User: The target is a bacterial DUF2158 domain-containing protein: MEYSIGEIVQLKSGGPQMTVQRIIGSDSFNLIIKAADEFMKTQGFKEGDIVCQWFNGNKLESGTFKAEGLKKPE
The starting binder is a nanobody: QWQLVESGGGLVQAGGSLRLSCTASGFTVSDYFMGWYRQTAGNEREWVAFIFPNGGTYYADSVKGRFTISRDNAKNTVYLQMNSLKPEDTAVYYCATFDVLLGTLLSWGQGTPVTVSS

Backbone model:
Amino acid sequence: MEYSIGEIVQLKSGGPQMTVQRIIGSDSFNLIIKAADEFMKTQGFKEGDIVCQWFNGNKLESGTFKAEGLKKPE
Amino acid sequence: QWQLVESGGGLVQAGGSLRLSCTASGFTVSDYFMGWYRQTAGNEREWVAFIFPNGGTYYADSVKGRFTISRDNAKNTVYLQMNSLKPEDTAVYYCATFDVLLGTLLSWGQGTPVTVSS
């Protein structure tokens, strides 16, 4: 399953719609993103994991998810 | 207010060493993703070294083995030890902090110039 930056996704188990902001290990435009990806890998994340943002009321939240646990909304 | 102040730049001959310092106020350096970048006369920005909250580091290929990033939490200061300097290392060096999840730059200093003569 491939996702693109800016796409709207949801967890397969439910919950809010989320915007894809970044994909760990995708082609990066600068060294900041490469360094961020290396840090995330030291924290147990893997290439292909999806960084998303969403609103919880007025609060902007973010999280990183396995692509296998996401779906496109219908 | 978040502030970052760089120091330690100067003129050095090729093969020499310099140690840059970056002292922060308004936030704690060990809580953030900190890095050094440099900018040449052509205005190209090049990131060179990063230090993570957990103490891990990451280096650009152009400086691996020559530069070392570190920090002193008691002084709220990040360092860049630059060894085996080359004329191509000539640049203004900036300390910065950024959001690791989004990869966005949050704050940076005014820079400290480094000139490496041949």
Where do they meet?

Advisor: Numbering is sequential along each chain, with no antibody scheme. The binder's CDR2 lies against a largely hydrophobic helical surface that includes target L31, I32, A35 and F39. CDR3 shares that surface and reaches target strand residues Q21, R22 and Q53. All structures and outcomes here are computed, not measured.

User: Relative to the start, is F33M a tighter or a looser binder?

Advisor: Tighter, in the prediction. Phenylalanine at this CDR1 position rests on target A35 and A36, whereas methionine meets I32, perhaps because a flexible chain fits better. Binder L101 gains target S62, while binder W47 loses target I32, and F50 and Y58 lose target L31. This becomes the template, the best design so far, on which the next step builds.

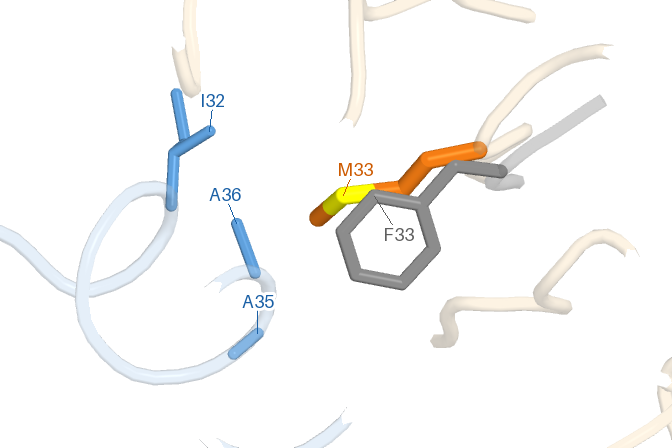
F33M beside target I32, A35 and A36, with the old side chain gray, the new one orange and target residues blue. These views use one predicted model apiece and draw its polar contacts as dashes; the text goes by what most predictions agree on, which may be fewer bonds.

User: Is D31N a stronger binder than the template?

Advisor: No, predicted binding is equivalent. Neither residue makes lasting contact with the target from this CDR1 position, so its charge seems to matter little. D31 stays.

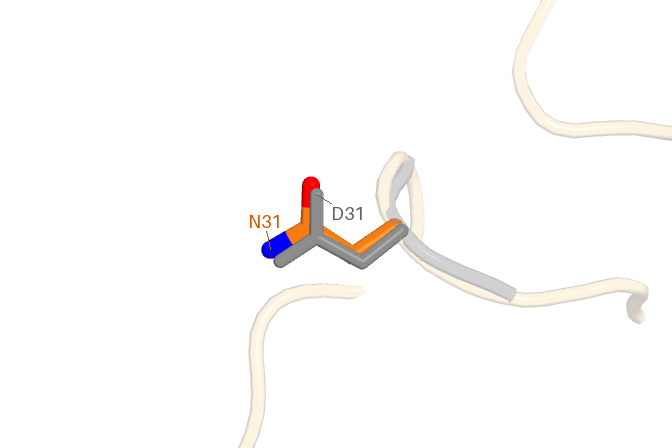
D31N, with no target residue close enough to draw.

User: Does L102F tighten or loosen the complex?

Advisor: It loosens the modelled complex. Leucine in CDR3 sits against target Q21 and Q53, while the variant cannot be placed reliably. The ring may be too bulky there.

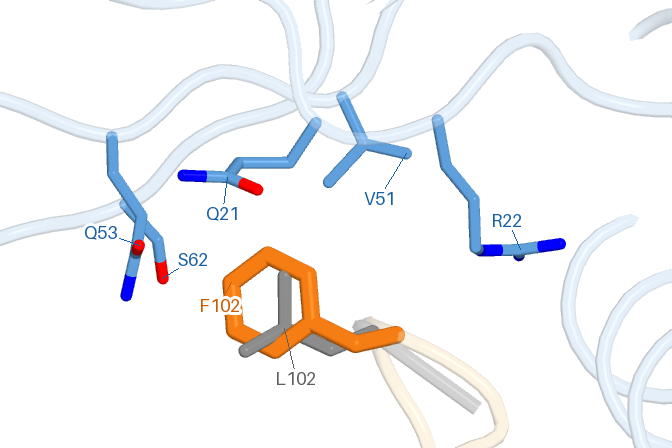
L102F with target Q21, R22, V51, Q53 and S62.

User: After F52H+N54Q, does the binder attach better?

Advisor: No, it is predicted to attach far less well. In CDR2, F52 covers target A35 and F39, and N54 also touches F39. The variant has no dependable placement. Losing a hydrophobic ring is a plausible cause, but this step cannot separate the substitutions.

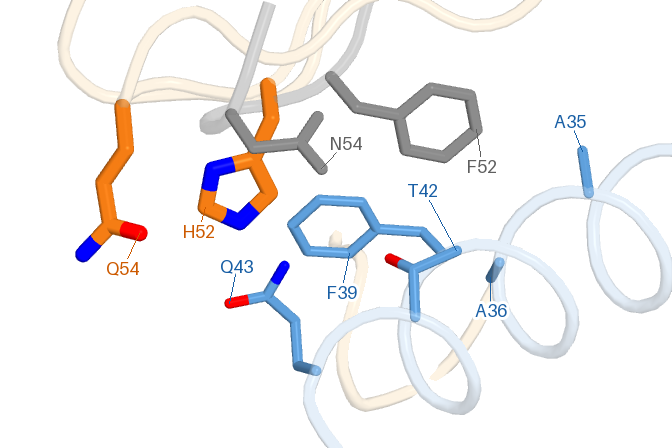
F52H+N54Q with target A35, A36, F39, T42 and Q43.

User: Summarise what F50M+Y58H does to binding.

Advisor: Predicted binding is reduced. In CDR2, methionine keeps F50's contact with target I32 but loses A35. Histidine meets target A35, where tyrosine only grazes E38, and binder W47 regains target I32. Either substitution could be responsible, and neither is kept.

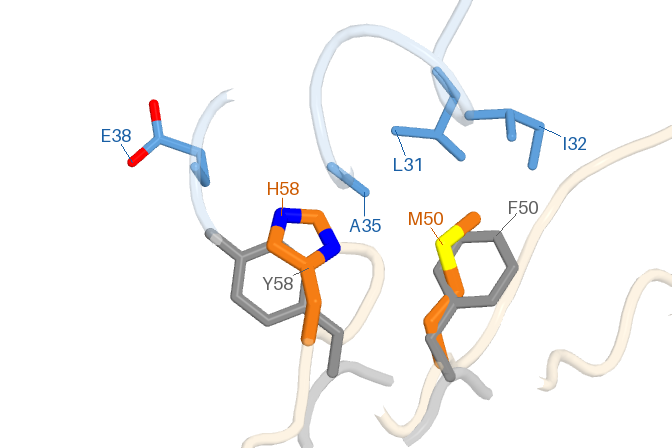
F50M+Y58H with target L31, I32, A35 and E38.

User: Does T104R leave binding unchanged?

Advisor: No, computed binding goes up. Both residues merely brush target I32 from CDR3, so the contacts do not explain the gain. T104R joins the template.

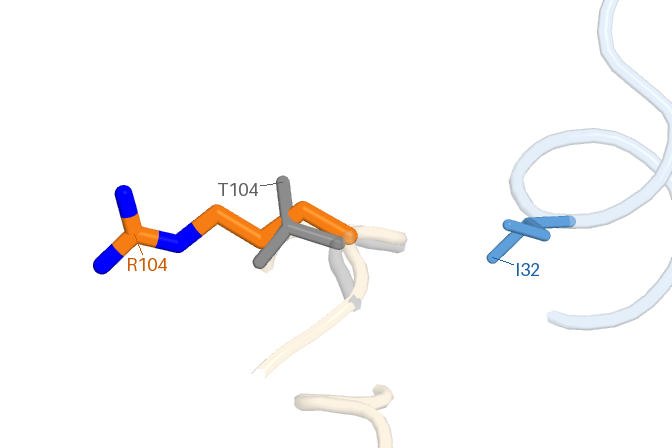
T104R with target I32.

User: Is L102D tighter or looser than this template?

Advisor: Much looser, by prediction. Leucine's fit against target Q21 and Q53 gives way to an uncertain placement. Partly burying a charge is probably costly, and together with L102F this suggests that both size and hydrophobicity matter.

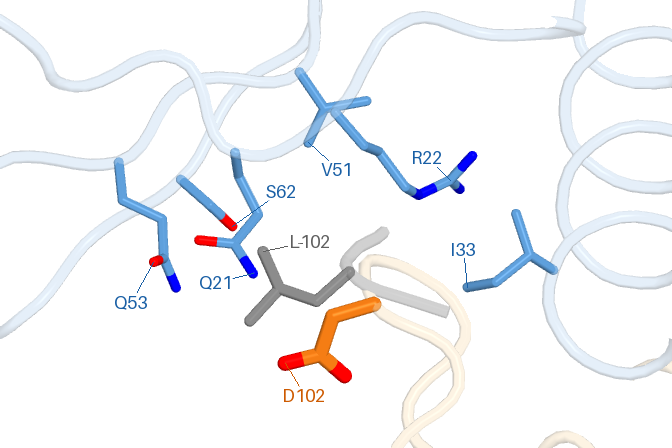
L102D with target Q21, R22, I33, V51, Q53 and S62.

User: Does F52S make a stronger binder?

Advisor: No, it is predicted to be weaker. Serine still touches target F39 but loses A35, and binder L101 loses target S62. A small polar group presumably cannot cover the helix as the ring does.

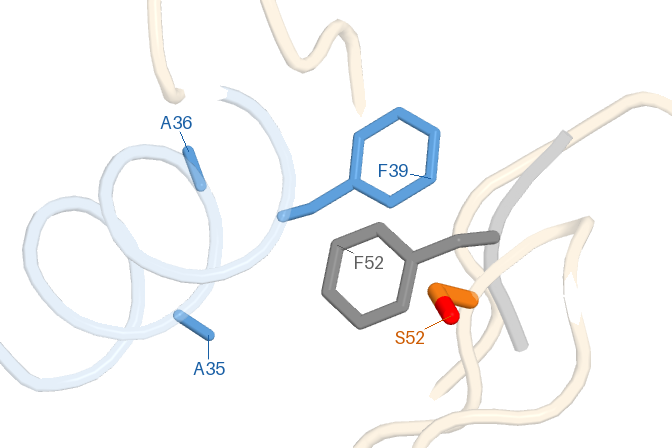
F52S with target A35, A36 and F39.

User: Does P53F tighten or loosen the complex?

Advisor: Neither; modelled binding is about the same. Both rings lie against target F39 from CDR2. Binder W47 picks up target I32, and F50 and Y58 pick up target L31, without net benefit. P53 stays.

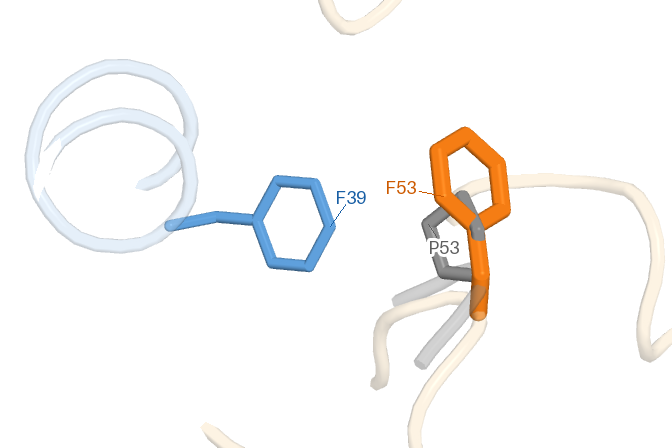
P53F with target F39.

User: Does the binder attach better after R104W?

Advisor: No, it is expected to attach less well. Arginine skims target I32, whereas tryptophan settles on Q21 and Q53, and binder V100 loses target A36. The large ring may shift CDR3 at a cost that outweighs its new contacts.

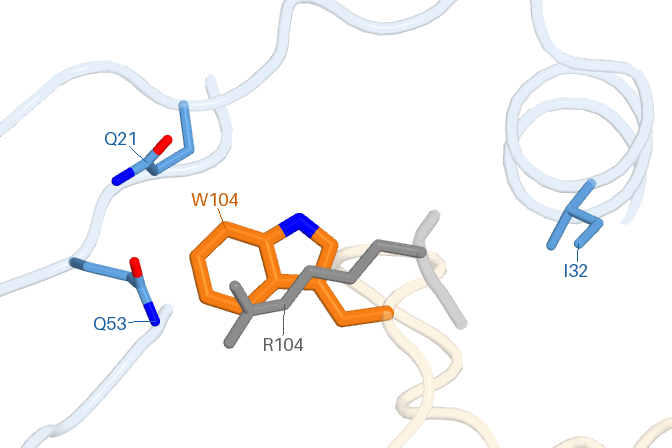
R104W with target Q21, I32 and Q53.

User: What is the consequence of F50H?

Advisor: Reduced binding, in the model. Phenylalanine presses against target I32 and A35, while histidine hardly reaches A35. A smaller, more polar ring seems poorly suited to this nonpolar patch.

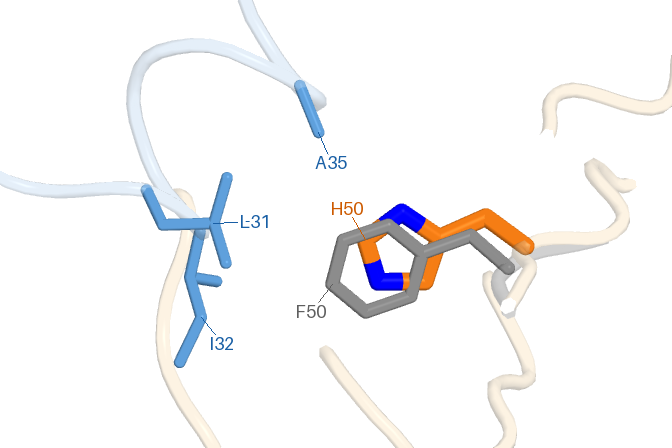
F50H with target L31, I32 and A35.

User: Is binding unchanged by Y58R?

Advisor: No, predicted binding rises. Tyrosine's glancing contact with target E38 becomes a salt bridge, and binder F50 regains target L31. Pairing opposite charges beside the hydrophobic patch likely explains the gain. Y58R is carried forward.

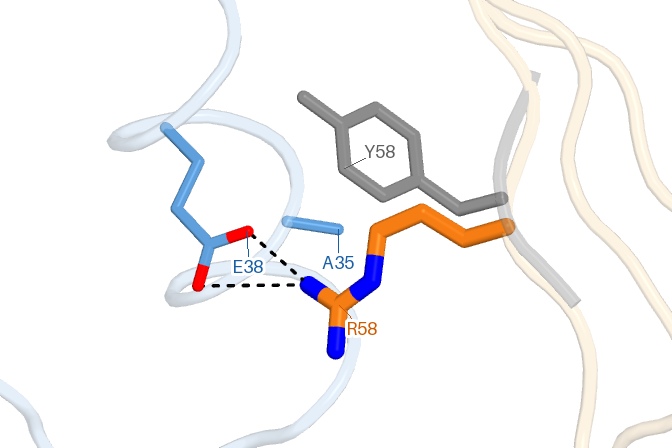
Y58R with target A35 and E38.

User: Is V100M+R104H tighter or looser than the template?

Advisor: Looser, as computed. In CDR3, valine touches target A36 and F39. Methionine keeps F39 and adds a backbone hydrogen bond to target R22, but loses A36. Histidine retains arginine's faint contact with target I32, though not the one arginine now has with Q53. Their separate effects are unknown.

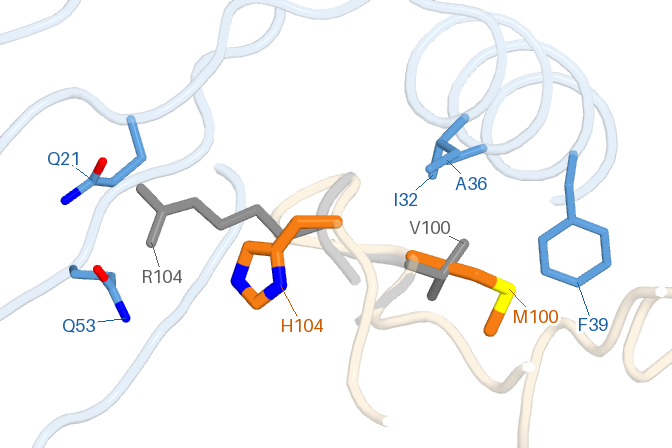
V100M+R104H with target Q21, I32, A36, F39 and Q53.

User: Is F52N a stronger binder?

Advisor: No, far weaker in the prediction. Asparagine keeps target F39 and replaces packing against A35 with a hydrogen bond to its backbone, while binder N54 gains one to target T42. Binder M33 shifts from target I32 to A36, and W47 from target L31 to I32. As with serine, a polar group apparently cannot replace the hydrophobic ring.

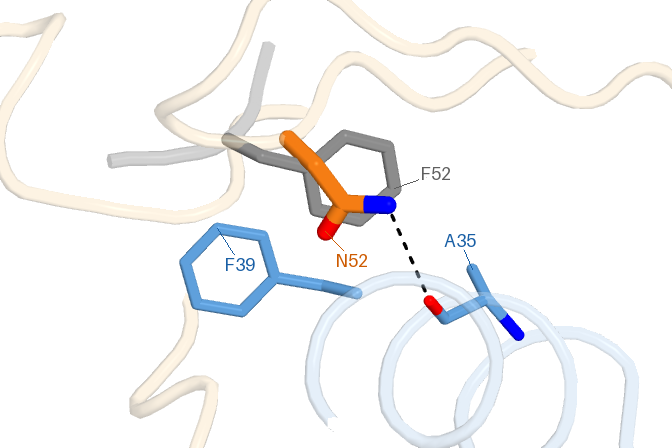
F52N with target A35 and F39.

User: Does L101I+G103A tighten or loosen the complex?

Advisor: It tightens the modelled complex. Isoleucine keeps leucine's backbone hydrogen bond to target R22 and its contact with M40, but loses V51 and S62. Glycine only grazes target R22, I32, I33 and A36, whereas alanine nestles against R22 and I33. Binder M33 loses target I32. The added methyl may fill a gap, but neither CDR3 substitution is tested alone. Both enter the template.

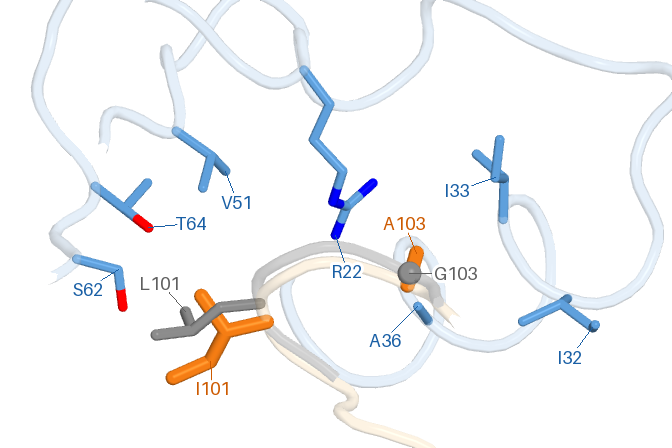
L101I+G103A with target R22, I32, I33, A36, V51, S62 and T64.

User: After P53V, does the binder attach better?

Advisor: No, predicted attachment is far poorer. Valine scarcely reaches target F39, which both proline and phenylalanine engage. Binder W47 gains target I32, but binder R58 ends up near the target's similarly charged K34. Lost packing and repulsion may both contribute.

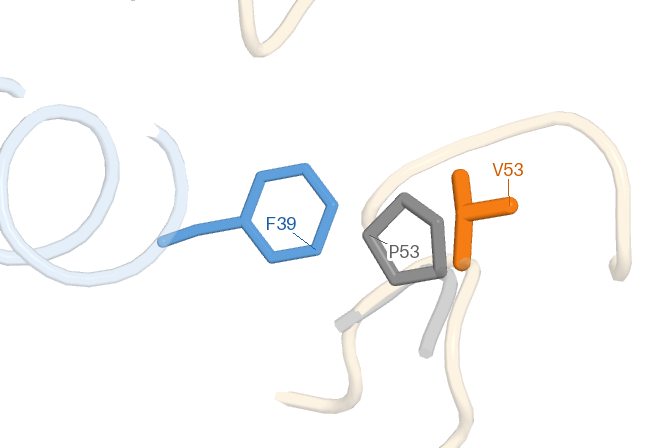
P53V with target F39.

User: Summarise the effect of F98W.

Advisor: Greatly reduced binding is predicted. Both rings contact target I32 from CDR3, while binder F50 moves from target L31 to I32. Crowding is possible, but the contacts do not explain so large a loss.

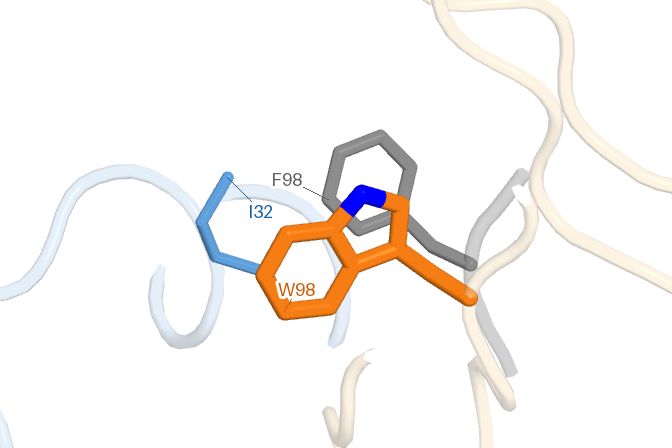
F98W with target I32.

User: Which design is best overall?

Advisor: The one carrying F33M+Y58R+L101I+G103A+T104R. It is predicted to bind far better than the start, with moderate confidence in the interface.
Its sequence is: QWQLVESGGGLVQAGGSLRLSCTASGFTVSDYMMGWYRQTAGNEREWVAFIFPNGGTRYADSVKGRFTISRDNAKNTVYLQMNSLKPEDTAVYYCATFDVILARLLSWGQGTPVTVSS

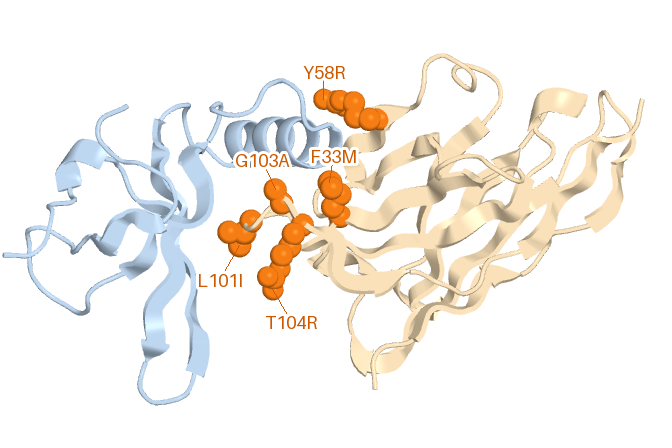
The final complex, with the target pale blue, the binder pale orange and side chains that differ from the start as orange spheres.

User: What does this target want from a binder?

Advisor: The predictions favor hydrophobic cover for the target's helical L31, I32, A35, A36 and F39, supplied by binder W47, F50, F52, P53, F98 and V100. They prefer methionine to phenylalanine at binder position 33, and arginine at 58 to pair with target E38.

Toward the strands, they favor leucine at binder position 102, against target Q21 and Q53. Binder I101 and A103 are favored as a pair, keeping the backbone hydrogen bond to target R22 and touching M40 and I33. Arginine is preferred at binder position 104, for unclear reasons.

They disfavor polar replacements at binder positions 50 and 52, valine at 53, aspartate or phenylalanine at 102, and tryptophan at 98 or 104, even when such a substitution adds contacts.